# Substitutions in an antibody Fv against an antibiotic biosynthesis monooxygenase

Target, an antibiotic biosynthesis monooxygenase from Pseudomonadota: MTCQVILDIRVKEALLEDFRSWMRRTLPETRAYDGCNNLYIVQNQDDPLALVVIEQWDTRLKYEKYLAWRTETGVVDELVAMLDGEPTFRFFDYFGV

Starting Fv: VH: EVQLVESGGGLVQPGGSLRLSCAASGFTLSNYVQSWVRQAPGKGLEWVSVISKGGRTNYADSVKGRFTISRHNSKNTLYLQMNSLRAEDTAVYYCARSFYGLDVWGQGTTVTVSS VL: DIVMTQSPSFLSASVGDRVTITCRASQGLINIVAWYQQKPGKAPKLLIYAADDLASGVPSRFSGSGSGTEFTLTISSLQPEDFATYYCQQRYFTGPSTFGQGTKLEIK

Here is the predicted structure of the unmutated complex.
Amino acid sequence: MTCQVILDIRVKEALLEDFRSWMRRTLPETRAYDGCNNLYIVQNQDDPLALVVIEQWDTRLKYEKYLAWRTETGVVDELVAMLDGEPTFRFFDYFGV
Amino acid sequence: EVQLVESGGGLVQPGGSLRLSCAASGFTLSNYVQSWVRQAPGKGLEWVSVISKGGRTNYADSVKGRFTISRHNSKNTLYLQMNSLRAEDTAVYYCARSFYGLDVWGQGTTVTVSS
Amino acid sequence: DIVMTQSPSFLSASVGDRVTITCRASQGLINIVAWYQQKPGKAPKLLIYAADDLASGVPSRFSGSGSGTEFTLTISSLQPEDFATYYCQQRYFTGPSTFGQGTKLEIK
């Protein structure tokens, strides 16, 4: 069953433009990863440091394997270094409407 | 050949300190994640601590504030500084490399905390 | 902390049996699960990583499955050398790791 992923993050104020560049470099491989169907990132209009990554994956397991890959390659360490606080992950089924 | 060798175990009194070392050969520690895992006599495995490729660390609640994991890159050696030792810290301590799981283990070094 | 609960804690089975060991995570966060085999007096050995990927040199009778909070290790046809204790381990990608309490597998 498809898995919808919502990733809530807050970027350190001084690093917002570095983060934008970093995402441009890293997201192409995410979009090409086995099981990624769609991904986009949106910025909160009232709080520009608050971002949401919205993703659709074939299965939760494929997403978890993708994240394991990013962890083992050191990309998660780079992400965490630019964040203010911990990322929040939520997982959803498509509601069908 | 990829190897990890632990050392520094021994007998220590409650409240004492001990530093464990884990020497790596055949690979560069800073290219991988490393963990310490312990096993009390007759008990199961207990994860103790991790250090990521980027140096980010985390600890089990049972050792947080007392144990410190570190890595010395030029010596290719992982350390576990253990302070304020308690009887329940008595165990065989393993170091392990992580690559999608703990794929390389040392043979372990024994720590005994006893009066 | 995420608690990993294995079941059963003990299992007695015959050579040739299909054996299933389960591991349940206390939270539905991202749990990247590995399975290990440990024989007496030896360091553990990695069997399965990323829930269902077989580690190098591990016989194909071993398999893993699951995601989220439920994970399973299966031995399709038990062999005499499979007498051991088995552990699951989760690694939350930004948080602490934990092992299950272990499953001791005895051969009848």

The site covers helical target residues between R60 and V80, loop residues G74, E86 and P87, and strand residues F89 and F91. It mixes charged side chains, including K65, E72 and D77, with nonpolar ones such as L67 and V76.

Antibody residues are labelled VH or VL, and unlabelled residues belong to the target. Numbering runs sequentially along each chain. Every structure and every effect on binding here comes from a computational prediction, not a measurement.

## Variant 1: VH K53I, VH Y100I, VL D53S

In the starting design, VH K53 rests against T73 and hydrogen-bonds to its backbone. VH Y100 contacts A68, W69 and E72, and VL D53 forms a salt bridge with K65.

The substitutions bring a large predicted loss. The variant cannot be placed reliably on the target, so there are no new contacts to interpret. Removing the salt bridge is one possible cause.

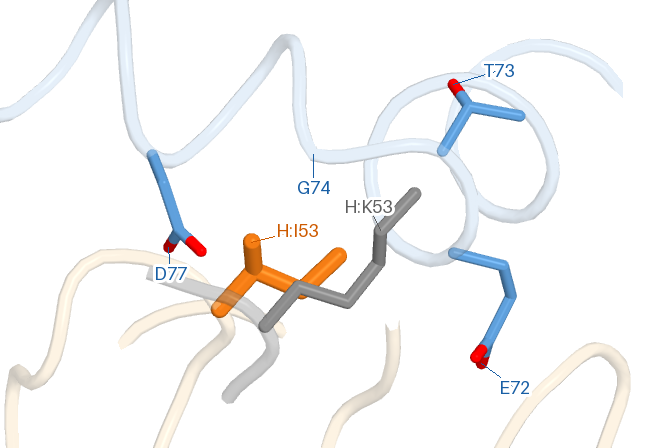
VH K53I near E72, T73, G74 and D77, with the old side chain gray, the new one orange and target residues blue. Each close-up shows one of several predicted models, with close polar atoms joined by dashes; only those that persist from model to model count as bonds in the text.

## Variant 2: VH Y100K, VL D53P

Lysine replaces the VH Y100 ring beside A68, W69 and E72, while proline replaces VL D53, a salt-bridge partner of K65.

This variant is predicted to bind far worse than the start. No dependable complex emerges. Proline removes the negative charge and may also distort CDR-L2, but its effect cannot be separated from the lysine's.

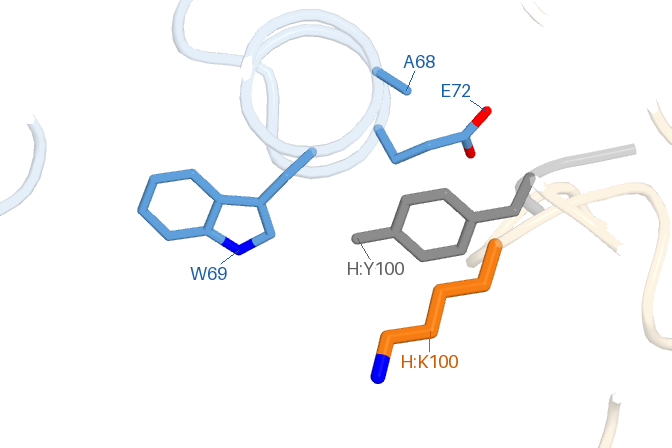
VH Y100K with target residues A68, W69 and E72.

## Variant 3: VH K53R, VH G54N, VL I32T

In CDR-H2, VH K53 contacts T73 and the backbone of VH G54 hydrogen-bonds to D77. In CDR-L1, VL I32 touches A68.

The result is a predicted gain, and this becomes the best design so far. VH R53 keeps the T73 contacts and also hydrogen-bonds to the E72 backbone. VH N54 lies against D77 without the former hydrogen bond, and VL T32 meets E64 and K65. Elsewhere, VL F93 reaches V80, while VL G28 loses its bond to R60 and VL I30 leaves E64. Arginine's branched hydrogen-bond donor and threonine's fit beside charged residues may both help, though neither is tested alone.

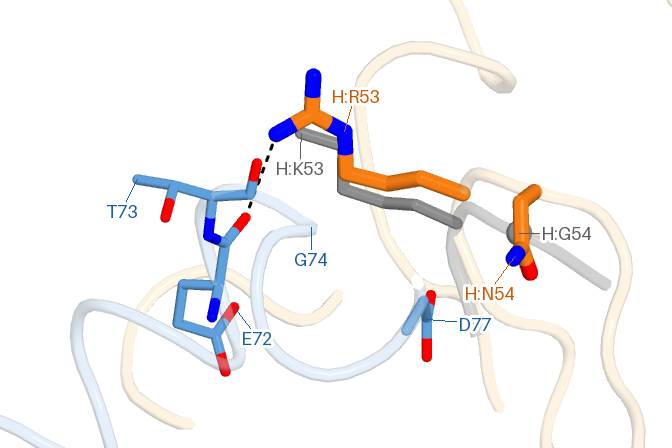
VH K53R and VH G54N beside E72, T73, G74 and D77.

## Variant 4: VH F99R, VL L29I

VH F99 only grazes E72, and VL L29 hydrogen-bonds to R60 through its backbone.

Against variant 3, the predicted loss is large. The binding geometry is unresolved, and the sparse earlier contacts do not explain why. These side chains may support the shapes of their own loops.

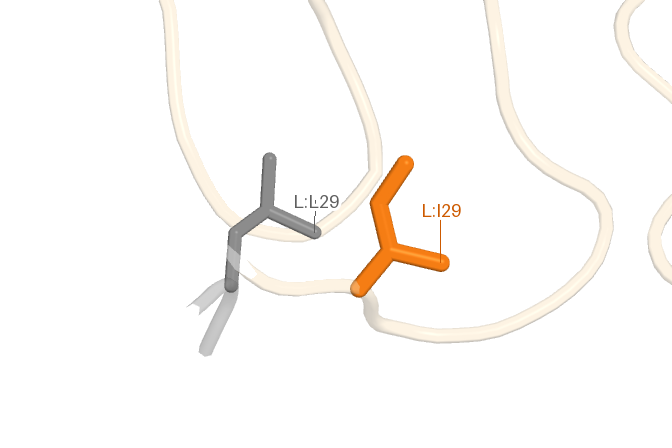
VL L29I, with no target residue near enough to draw.

## Variant 5: VH R53Q, VH Y100R, VL D53W

VH R53 bonds to the backbones of E72 and T73, VH Y100 lies against W69 and E72, and VL D53 pairs with K65.

Binding is predicted to be far worse than for variant 3, with no trustworthy placement. As in variants 1 and 2, VL D53 and VH Y100 are replaced together. Losing the acid beside K65 fits all three results but remains an inference.

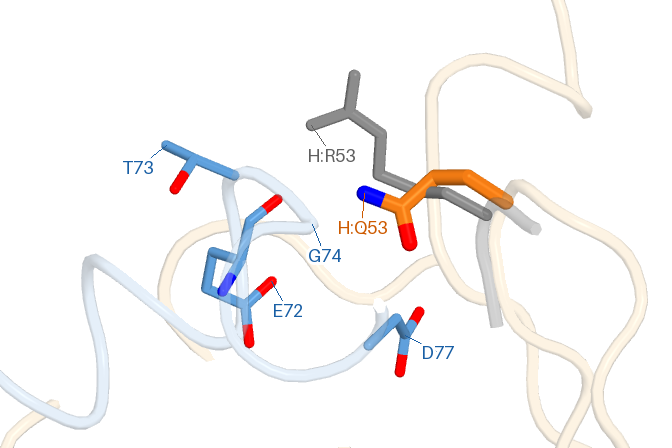
VH R53Q, laid onto the earlier design's pose, with E72, T73, G74 and D77.

## Variant 6: VH N54F, VH S98Y

Aromatic rings replace VH N54, which touches D77, and VH S98, which sits at the edge of contact with E72.

The pair gives a predicted loss, so variant 3 stays the best design so far. VH F54 covers G74 and D77, and VH Y98 presses against E72. The added contact may be unhelpful because bulky rings shield acidic groups from water.

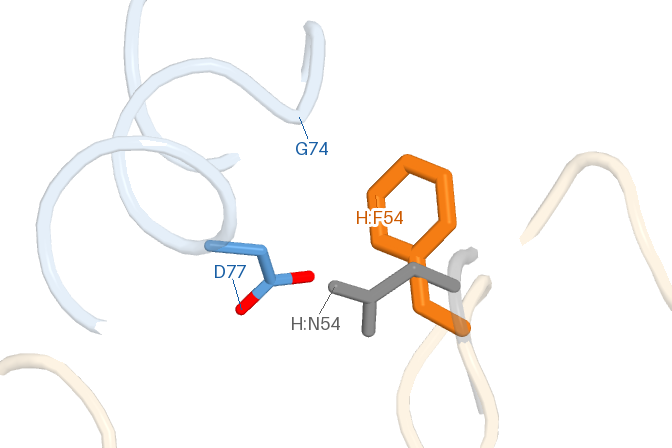
VH N54F next to G74 and D77.

## Variant 7: VH N54V, VL A51I, VL R91Q

VH N54 contacts D77, VL A51 brushes L61, and VL R91 forms a salt bridge with E72.

A large predicted loss follows relative to variant 3. VL I51 meets L61 and E64, but VH V54 scarcely reaches D77 and VL Q91 has no stable target contact. VH R53 loses its bond to E72, and VL T32 leaves E64 and K65. The missing E72 salt bridge is a plausible contributor.

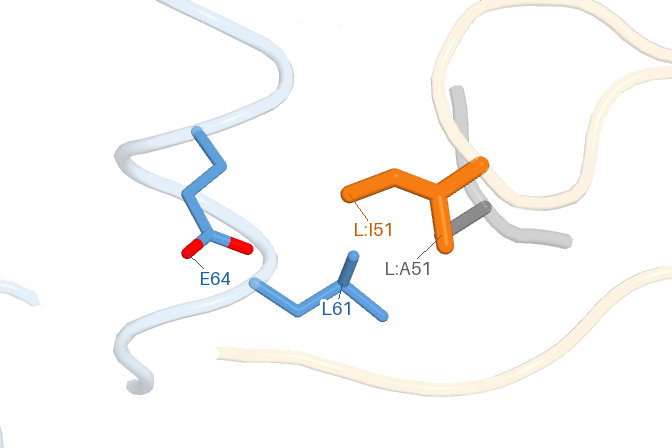
VL A51I with L61 and E64.

## Variant 8: VH Y100L, VL I30V

VH Y100 contacts W69 and E72, with its backbone bonded to E72. VL I30 sits against the hydrophobic L67, F89 and F91.

This variant is predicted to bind better than variant 3 and becomes the best design so far. VH L100 contacts A68 and E72 and keeps the backbone bond, while VL V30 retains the same hydrophobic partners. VH V33 now touches E72, VH N54 bonds to the G74 backbone, and VH R56 lies against D77, although VH R53 loses its hydrogen bonds. The smaller nonpolar side chains may let the VH loops settle more favorably.

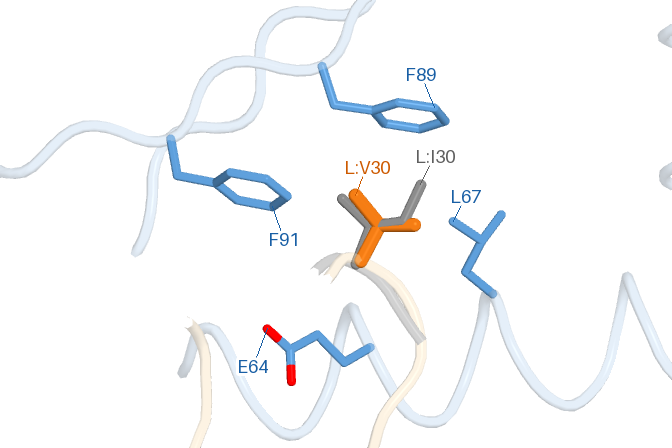
VL I30V among E64, L67, F89 and F91.

## Variant 9: VH R56V, VL N31G

VH R56 makes a salt bridge with D77, and VL N31 contacts A68.

Predicted binding is essentially unchanged, and variant 8 is kept. VH V56 still touches D77 without the charge pairing, and VL G31 only skims E64. This salt bridge appears dispensable, unless the two substitutions offset each other.

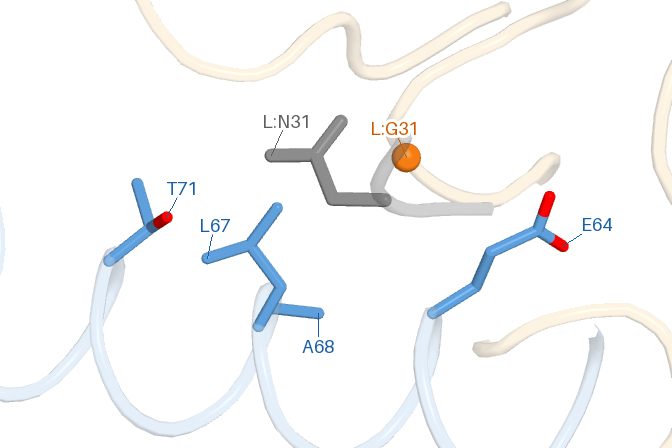
VL N31G near E64, L67, A68 and T71.

## Variant 10: VH S52G, VH R53G, VL F93Y

VH S52 hydrogen-bonds to D77, VH R53 touches T73, and VL F93 nestles among L67, V76, P87 and F89.

Compared with variant 8, this is a large predicted loss. No reliable arrangement is found. Adjacent glycines could loosen CDR-H2, and the tyrosine hydroxyl could be poorly suited to its nonpolar surroundings.

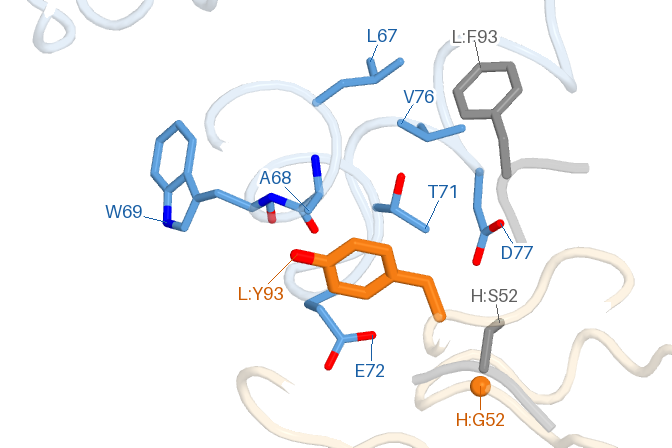
VL F93Y and VH S52G, laid onto the earlier design's pose, with target residues including L67, V76 and D77.

## Variant 11: VH R56V, VL F93W, VL T94S

VH R56 pairs with D77, VL F93 contacts L67, V76, P87 and F89, and VL T94 hydrogen-bonds to E86.

The variant is predicted to bind worse than variant 8. VL W93 trades L67 for V80, VL S94 lacks the E86 bond, and VL N31 leaves A68. Since VH R56V is tolerated in variant 9, the CDR-L3 substitutions are the likelier cause.

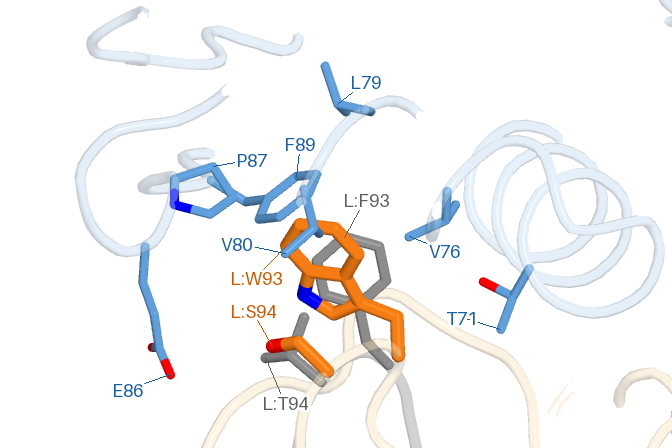
VL F93W and VL T94S with target residues including V76, V80, E86, P87 and F89.

## Variant 12: VH R53H, VH N54F, VH S98G

VH R53 rests on T73, VH N54 bonds to the G74 backbone, and VH S98 by now hydrogen-bonds to E72.

Predicted binding falls far below that of variant 8, and the Fv's position is uncertain. Neither phenylalanine nor glycine offers a side-chain hydrogen bond, which may matter along this polar stretch.

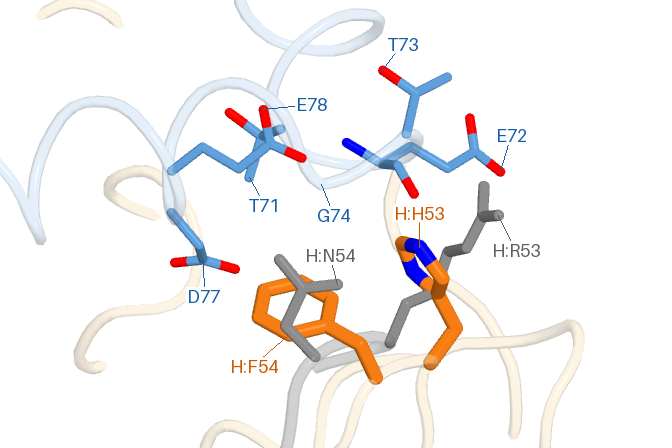
VH N54F and VH R53H near T71, E72, T73, G74, D77 and E78.

## Variant 13: VH F99H, VL V30N, VL F93I

The backbone of VH F99 bonds to E72. VL V30 touches L67, F89 and F91, while VL F93 touches L67, V76, P87 and F89.

Together the substitutions produce a large predicted loss against variant 8. VH H99 loses the bond, VL N30 sets a polar amide against the same hydrophobic residues, and VL I93 misses P87. Contacts at VH V33, VH N54 and VL S67 also drop away, though VH R53 regains a bond to T73. A poorer match to the hydrophobic patch probably contributes.

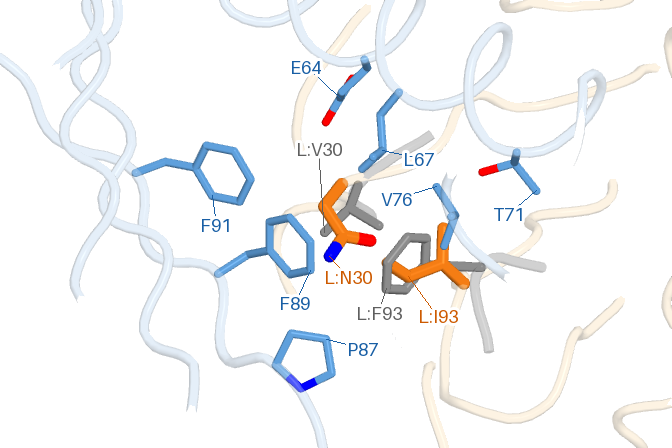
VL F93I and VL V30N with target residues including L67, V76, P87, F89 and F91.

## Variant 14: VH V33A, VH S52K, VL F93W

VH V33 touches E72, VH S52 bonds to D77, and VL F93 occupies the patch around V76 and F89.

The outcome is a predicted loss relative to variant 8. VH A33 still touches E72, and VH K52 takes over the D77 salt bridge from VH R56. VL W93 gains T71 and L79 but leaves L67. VH N54 finds new hydrogen bonds, while VH L100 no longer lies against E72. Both tryptophan variants give up L67 at this position, suggesting that the larger ring fits less well.

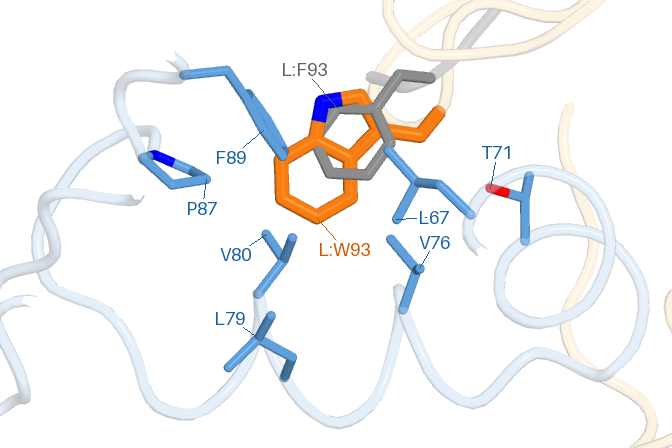
VL F93W amid L67, T71, V76, L79, V80, P87 and F89.

## Variant 15: VH S98R, VL F93D

VH S98 hydrogen-bonds to E72, and VL F93 lies against L67, V76, P87 and F89.

This pair is predicted to bind far worse than variant 8 and yields no credible complex. Burying aspartate among nonpolar residues is likely costly, and arginine may be too large for the serine's place despite the nearby acid.

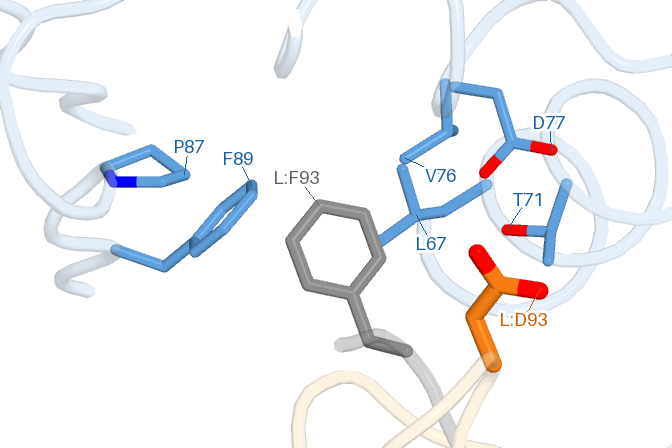
VL F93D with L67, T71, V76, D77, P87 and F89.

## Variant 16: VL G28W, VL T94R

VL G28 has only marginal contact with R60, and VL T94 hydrogen-bonds to E86.

The predicted loss against variant 8 is large. VL W28 lies against R60, and VL R94 touches V80 and forms a salt bridge with E86. Meanwhile, VH L100 shifts its packing from E72 to W69, VL N31 leaves A68, and VL S67 leaves R60. The new local contacts do not explain the loss, but the added bulk may disturb the wider fit.

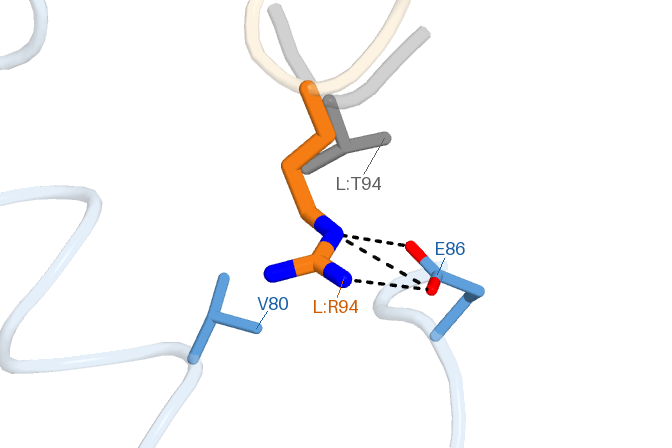
VL T94R beside V80 and E86.

## The resulting design

Variant 8 is the best overall, carrying VH K53R, VH G54N, VH Y100L, VL I30V and VL I32T. It is predicted to bind far better than the start, with moderate confidence in the modelled interface.

Final Fv: VH: EVQLVESGGGLVQPGGSLRLSCAASGFTLSNYVQSWVRQAPGKGLEWVSVISRNGRTNYADSVKGRFTISRHNSKNTLYLQMNSLRAEDTAVYYCARSFLGLDVWGQGTTVTVSS VL: DIVMTQSPSFLSASVGDRVTITCRASQGLVNTVAWYQQKPGKAPKLLIYAADDLASGVPSRFSGSGSGTEFTLTISSLQPEDFATYYCQQRYFTGPSTFGQGTKLEIK

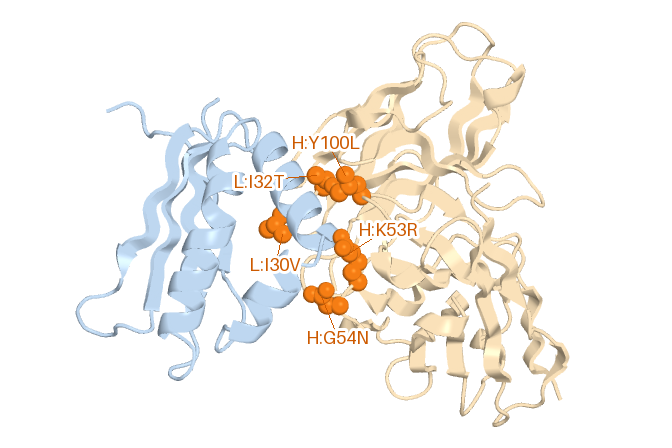
The whole final complex, with the target pale blue, the binder pale orange and side chains that differ from the start as orange spheres.

## What this target wants from a binder

Every variant combines substitutions, so preferences at single positions are inferred. On the patch formed by L67, V76, P87, F89 and F91, the predictions favor a compact nonpolar residue at VL 30 and phenylalanine at VL 93.

Along the helical surface, they favor keeping VL D52 and VL D53 opposite K65, and VL R91 opposite E72. The small VH S98 and the CDR-H3 backbone also bond to E72, with leucine fitting well at VH 100. Modest polar side chains suit VH 52, VH 54 and VL 94, which bond to D77, G74 and E86 respectively. Arginine at VH 53 and threonine at VL 32 belong to a favored combination, while VH 56 and VL 31 appear more tolerant of change.

The predictions disfavor polar or charged groups on the hydrophobic patch, removal of the charged partners of K65 and E72, and bulky replacements for small hydrogen-bonding residues, even when those replacements add contacts.